Interviewer: The target is an Xcc1710-like domain-containing protein from Zetaproteobacteria: MKGDISAQLPTGTLLFSAYDDAYLKLNEQIHHSGLIIHANVITAPWSPTCLSDVRLQDLAPIIASPPEVILLGTGRMTAFPNHEILDYMAEHHIGFECMDTRAAARTYNILVGEGRTVSAAMLLPGAKQ

The starting design is a 73-residue minibinder: MSFSDFSAEDLKKYLLSMAEDSFFGFFTQNILQYLEDNGEIDKDLAEQILEIFDRKGDPEKYAKYYEILKKYL

Co-folded model of the target and the binder:
């Protein structure tokens, strides 16, 4: 390495490579549903299809072994989850951010590229509230 | 849910918890803006937020929010 040192991600690291209202693509895999990424493993389909259907139990796989931060992709528009989720994250000192799914996908890639341990629970980018 | 569904005390709790335990992202920026618009930022809250930023070493966000928060110091 001459002049610059760049962080390298391990082979197989999941990154969002494309997305649109009806799909999320991670590396070479296209998903037409919401999904969870936890410990570099995709779980799909994710049962909630809109933000108002998201409950704390829908995050159970992640909160059982929490990362540094959990990203919630809220669909088409940034919006807030039920207070039960926010209360839980604050009480258990779990890093948590929510934003529209396109923003969440970009943020996921940035945080992973920085070497952070991050998990995502993502509604499709076109999902309604 | 909207911000009006939460007390100011709850929003301050969420803001500080997420600033400490996560990063100062879009969600936490929106909580801060709502609290400011409603006159809920005081010196104590401003000092706590800036102290978190100082420890976490995010100079671009620190500088940006220092300009906003310093009027409360």
């Amino acid at each position: 390495m001459k002049g610059d040192i760049s962080a390298q991600l391990p082979t197989g690291t999941l990154l969002f490579s494309a997305y649109d209202d009806a799909y999320l693509k991670l590396n070479e895999q296209i998903h037409h549903s919401g999904l969870i990424i936890h410990a570099n493993v995709i779980t799909a389909p994710w049962s909630p299809t809109c933000l108002s259907d998201v409950r704390l139990q829908d995050l159970a796989p992640i909160i059982a072994s929490p990362p540094e931060v959990i990203l919630l992709g809220t669909g088409r528009m940034t919006a807030f989850p039920n207070h039960e989720i926010l209360d839980y994250m604050a009480e258990h000192h779990i890093g948590f951010e929510c934003m529209d799914t396109r923003a969440a996908a970009r943020t996921y890639n940035i945080l992973v590229g920085e070497g952070r341990t991050v998990s995502a629970a993502m509604l499709l980018p076109g999902a309604k509230q | 849910m909207s911000f009006s569904d939460f007390s100011a005390e709850d929003l301050k709790k969420y803001l500080l918890s997420m600033a400490e335990d996560s990063f100062f992202g879009f969600f936490t920026q929106n909580i801060l803006q709502y609290l400011e618009d409603n006159g809920e930022i005081d010196k104590d809250l401003a000092e706590q937020i800036l102290e978190i930023f100082d420890r976490k070493g995010d100079p671009e966000k620190y500088a940006k929010y220092y300009e906003i928060l310093k009027k409360y110091l």

How does it sit?

Designer: Its opening loop lies against target Phe80 and His83, and its first helix runs past target Leu86, Asp87 and Ala90. The next loop and second helix meet the target's strands around Glu97. All structures and outcomes here are computed predictions, not measurements.

Interviewer: Would Asp21→Asn strengthen the binder's grip?

Designer: No, the predicted grip weakens. Asp21, in the first helix, rests against target His93, and the variant has no reliable placement. That contact alone doesn't explain why.

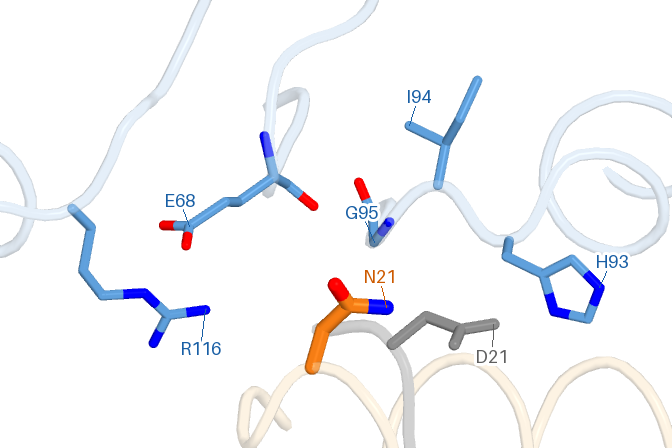
Asp21→Asn near target His93, Ile94 and Gly95, with the old side chain gray, the new one orange and target residues blue. Dashes in these pictures mark polar contacts in a single prediction; the text counts only contacts that most of the models share.

Interviewer: Does Phe3→Ile weaken or strengthen it?

Designer: It greatly strengthens predicted binding and is carried forward. Both side chains meet target Phe80 from the opening loop, so the smaller, branched one may simply fit better.

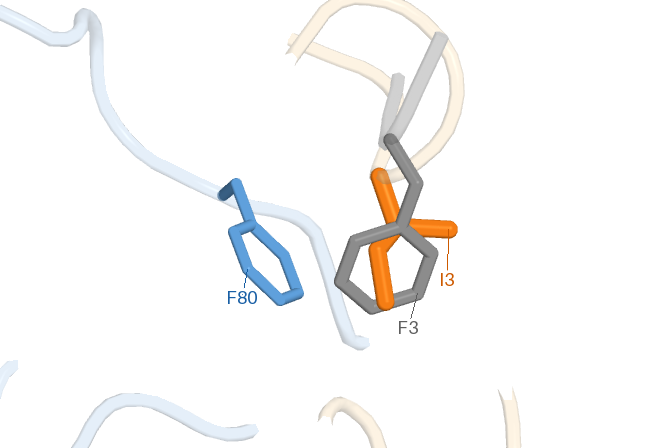
Phe3→Ile beside target Phe80.

Interviewer: What happens with Ile31→Val?

Designer: Modelled binding falls sharply. Ile31, in the second helix, also leans on target Phe80. With valine the binder's position is uncertain, suggesting that isoleucine's extra carbon provides needed reach.

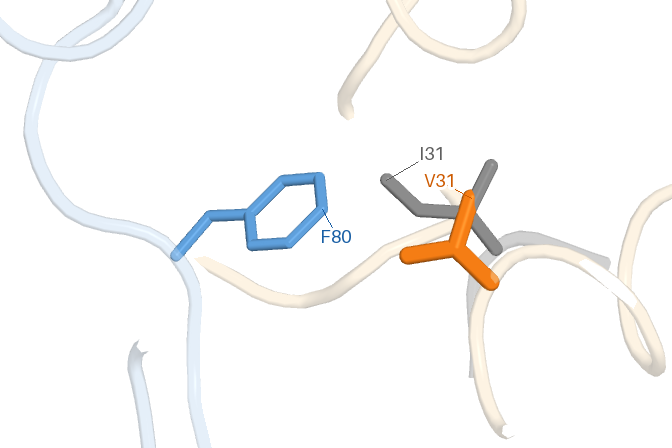
Ile31→Val beside target Phe80.

Interviewer: How does Ile3→Val/Met18→Arg affect affinity?

Designer: Predicted affinity decreases greatly. Val3 still meets target Phe80. In the first helix, Arg18 keeps target Phe96 but trades Met89 for hydrogen bonds to the target backbone. Burying a charge may be costly, though either mutation could be responsible.

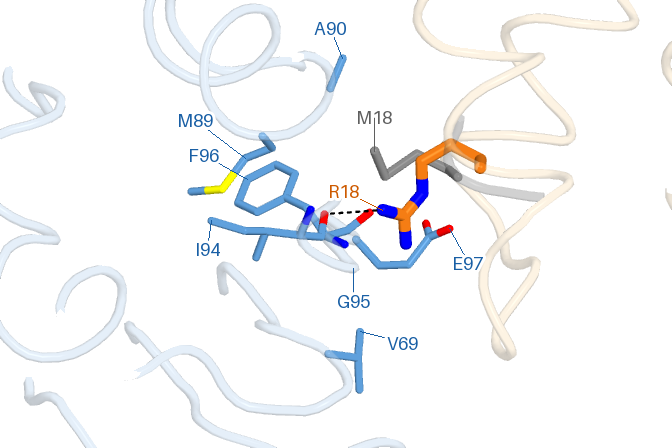
Met18→Arg near target Met89, Ile94 and Phe96.

Interviewer: Would it bind better or worse after Phe6→Gln/Phe27→Ser?

Designer: Far worse, by prediction, with no dependable pose. Phe6 in the opening loop and Phe27 in the second helix both cover target Phe80 and Leu86. Polar replacements probably leave that greasy patch poorly matched.

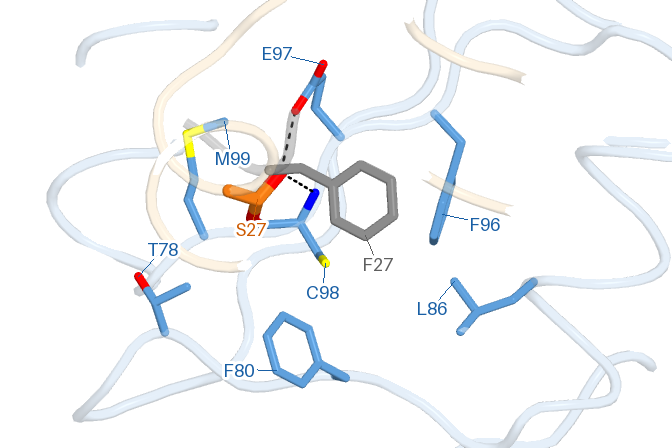
Phe27→Ser near target Phe80, Leu86 and Cys98.

Interviewer: Does Phe26→Ala improve on the best design so far?

Designer: No, predicted affinity is comparable, so Phe26 stays. This second-helix residue touches target Thr78 and Met99 and makes a backbone hydrogen bond with Glu97, which alanine only grazes. The ring appears dispensable.

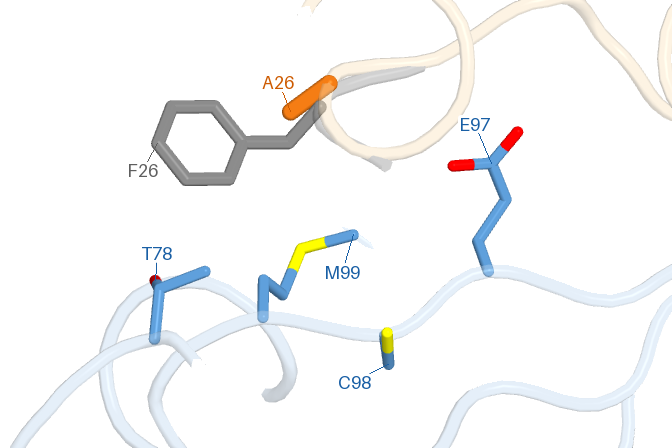
Phe26→Ala near target Thr78, Glu97 and Met99.

Interviewer: Would Tyr14→Lys tighten the grip?

Designer: No, the modelled grip is much weaker. From the first helix, Tyr14 lies against target Leu86 and Asp87, hydrogen-bonding to the latter. Lysine gives no settled placement, so a complementary charge apparently cannot replace the ring and hydroxyl.

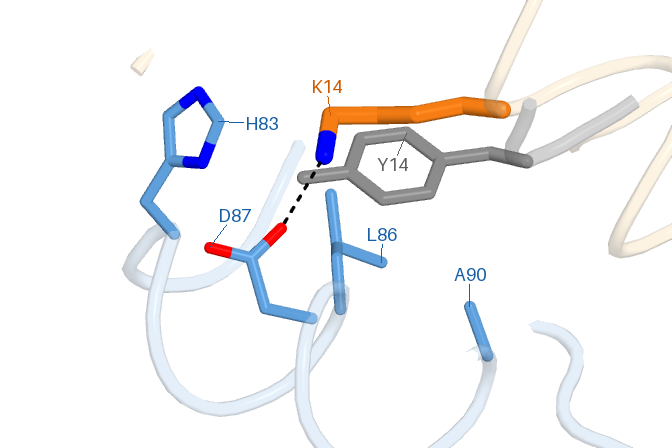
Tyr14→Lys near target Leu86 and Asp87.

Interviewer: Does Met18→Tyr/Phe26→Tyr weaken or strengthen binding?

Designer: It weakens predicted binding. Tyr18 adds contacts with target Leu86 and Ala90, including a hydrogen bond, while position 26 loses its backbone bond with target Glu97. That loss or partly buried hydroxyls might outweigh the gains.

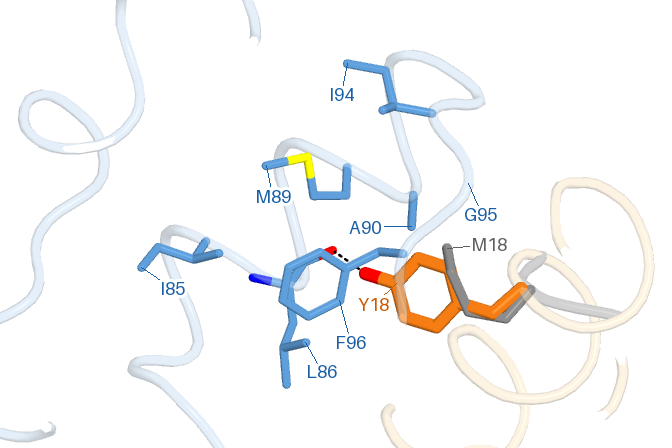
Met18→Tyr near target Leu86, Met89, Ala90 and Phe96.

Interviewer: What happens with Phe6→Thr?

Designer: Binding is expected to drop steeply. Threonine keeps target Phe80 and hydrogen-bonds to His83 but no longer reaches Leu86. Binder Thr28 also loses a hydrogen bond to target Glu97. The new polar contact seems a poor exchange for the ring's coverage.

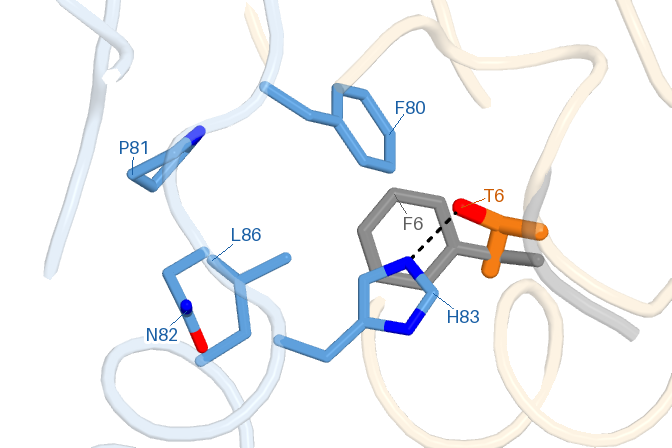
Phe6→Thr near target Phe80, His83 and Leu86.

Interviewer: What is the effect of Phe23→Ile?

Designer: Computed affinity decreases. From the middle loop, Phe23 spans target Val69, Leu71, Glu97, Thr107 and Leu111. Isoleucine misses Leu71 and Thr107, suggesting it is too small for this largely hydrophobic site.

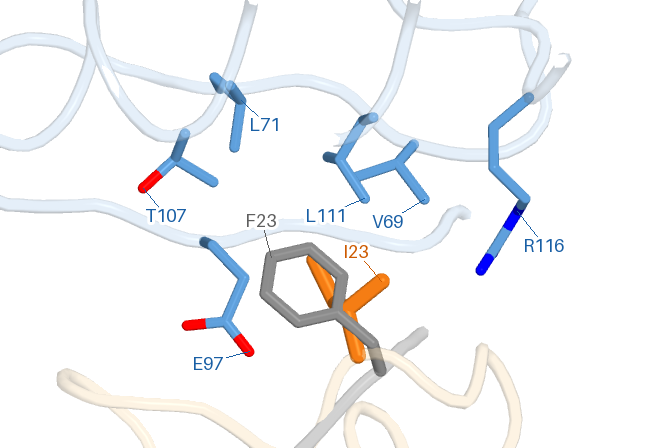
Phe23→Ile near target Val69, Leu71, Thr107 and Leu111.

Interviewer: Better or worse after Phe6→Met/Phe27→Asp?

Designer: Much worse in the prediction, with no clear docking position. Both rings over target Phe80 and Leu86 are gone. Aspartate's charge probably suits that surface badly, but its share isn't isolated.

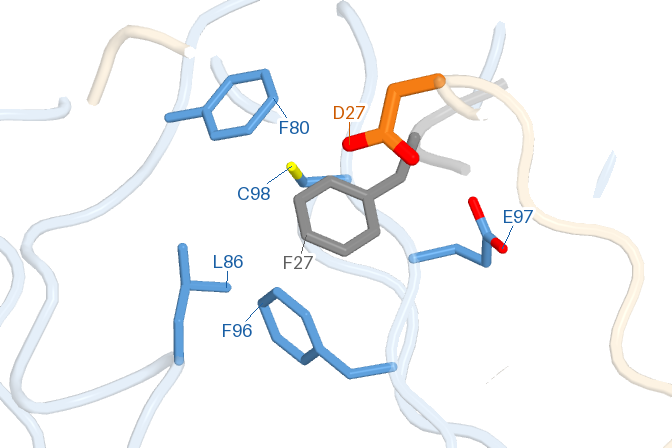
Phe27→Asp, laid onto the earlier design's pose, near target Phe80, Leu86 and Glu97.

Interviewer: Does Asp21→Leu/Phe27→Val enhance affinity?

Designer: No, predicted affinity is greatly diminished, and the placement is unreliable. Valine may be too short to bridge target Phe80, Leu86 and Cys98 as Phe27 does, though leucine replacing aspartate beside target His93 could also hurt.

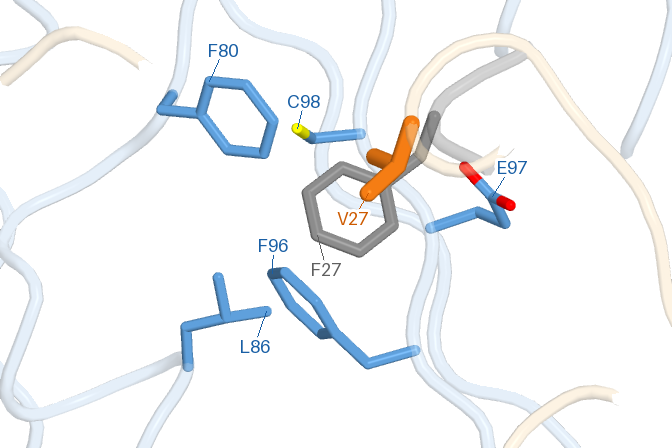
Phe27→Val near target Phe80, Leu86 and Cys98.

Interviewer: Would Met18→Phe strengthen the grip?

Designer: Yes, predicted binding strengthens, making this the best design so far. Phenylalanine keeps target Met89 and Phe96 and adds Leu86 and Ala90. It plausibly fills this nonpolar space without arginine's charge or tyrosine's hydroxyl.

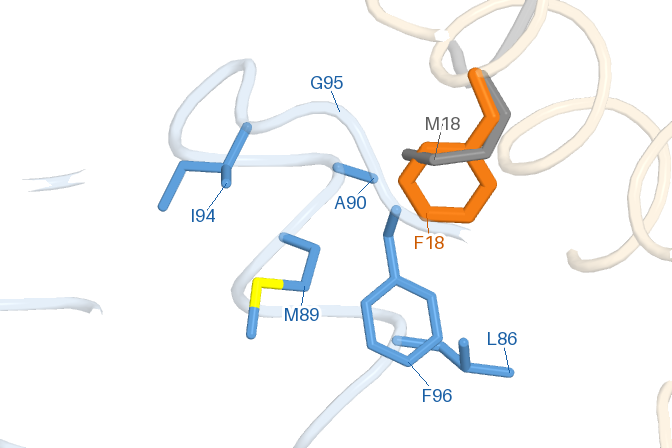
Met18→Phe near target Leu86, Met89, Ala90 and Phe96.

Interviewer: Does Phe24→Asp loosen or tighten it?

Designer: It loosens the modelled grip. Phe24, in the middle loop, only brushes target Glu97, and aspartate makes no lasting contact. Binder Gly25 loses its backbone hydrogen bond with Glu97, perhaps because the negative charges repel and shift the loop.

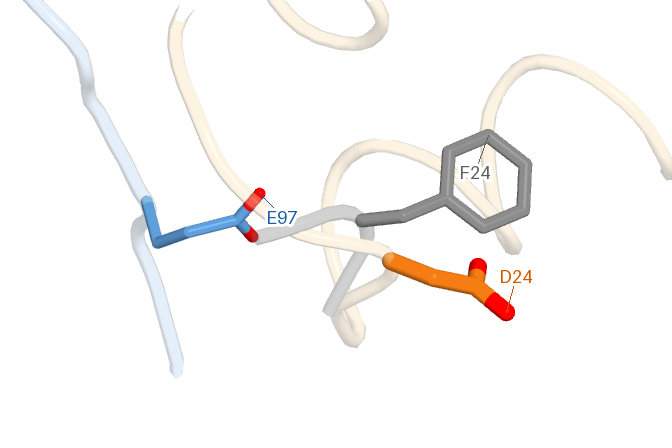
Phe24→Asp near target Glu97.

Interviewer: What happens with Phe23→Lys?

Designer: Binding is predicted to go down. Lysine leaves the hydrophobic site for target Glu68 and Arg116, forming a salt bridge with Glu68. That apparently fails to repay the lost ring contacts.

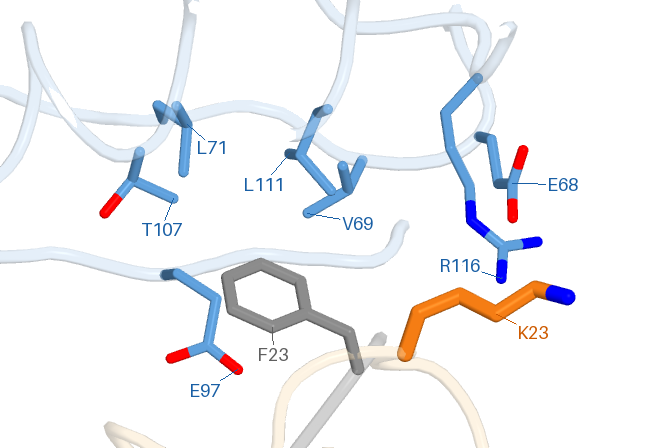
Phe23→Lys near target Glu68, Val69, Leu111 and Arg116.

Interviewer: How does Phe27→Tyr/Asn30→Met affect affinity?

Designer: Predicted affinity decreases. Met30, in the second helix, settles against target Phe80, which asparagine only skims. Tyr27 keeps target Phe80 and Cys98 but loses Leu86, Phe96 and Glu97. Its hydroxyl may displace the ring, though the two mutations aren't separated.

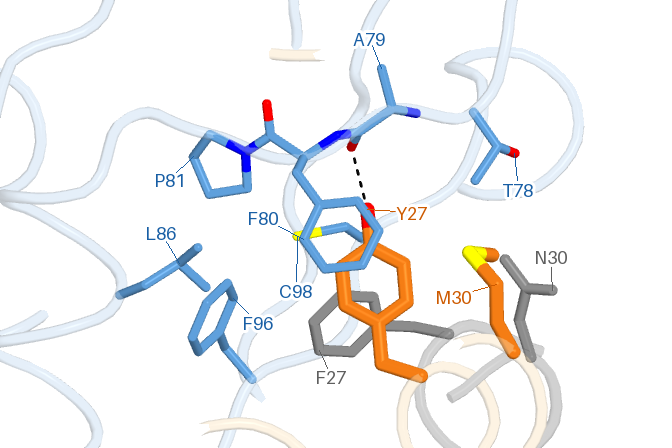
Phe27→Tyr/Asn30→Met near target Phe80, Leu86, Phe96 and Cys98.

Interviewer: Better or worse after Asp21→Asn/Phe26→Pro?

Designer: Better, by prediction, and both are carried forward. Asn21 keeps target His93, Pro26 makes only glancing contact, like the Phe26 it replaces, and binder Thr28 gains a backbone hydrogen bond with target Glu97. Proline might steady the second helix's start. Asn21 alone fares worse in the starting design, but the background now differs, so neither mutation gets sole credit.

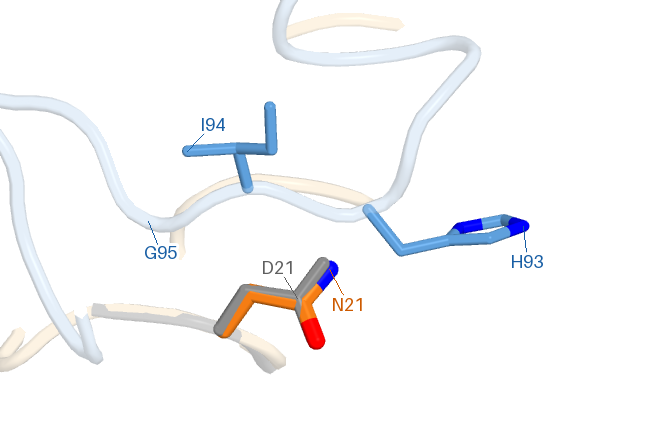
Asp21→Asn near target His93, Ile94 and Gly95.

Interviewer: Does Phe18→Tyr/Phe27→Ser improve on the best design so far?

Designer: No, computed affinity is far lower. Tyr18 loses target Met89 and Ala90 and scarcely reaches Leu86 and Phe96. Ser27 hydrogen-bonds to target Glu97 and keeps Phe80, but gives up Leu86, Phe96 and Cys98. Lost hydrophobic contact at both positions is the likely cost.

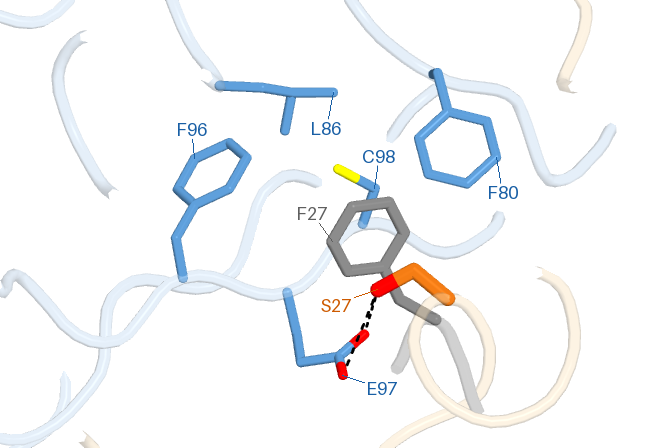
Phe27→Ser near target Phe80, Leu86, Phe96 and Glu97.

Interviewer: Which design is best overall?

Designer: The one carrying Phe3→Ile/Met18→Phe/Asp21→Asn/Phe26→Pro, with a confidently modelled interface and far better predicted binding than the start: MSISDFSAEDLKKYLLSFAENSFFGPFTQNILQYLEDNGEIDKDLAEQILEIFDRKGDPEKYAKYYEILKKYL

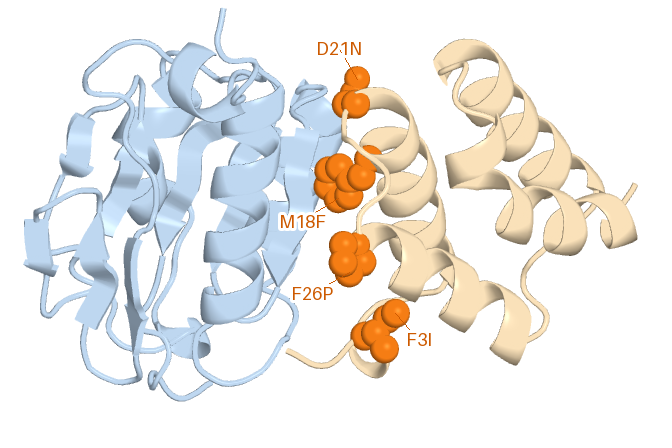
The final complex, with the target pale blue, the binder pale orange and side chains that differ from the start as orange spheres.

Interviewer: What does this target want from a binder?

Designer: The predictions favor closely fitted hydrophobic side chains: isoleucine at binder positions 3 and 31 against target Phe80, phenylalanine at 6 and 18 around target Leu86, and phenylalanine at 23 reaching target Leu71 and Thr107. Binder Phe27 also looks central, although it only changes in paired mutations.

Among polar contacts, they favor binder Tyr14 against target Asp87, and backbone hydrogen bonds from binder Gly25, Phe27 and Thr28 to target Glu97. Position 26 needs no ring, and proline there does well together with Asn21.

They disfavor shrinking the hydrophobic anchors, trading their coverage for a hydrogen bond or salt bridge, and putting a negative charge at position 24 near target Glu97.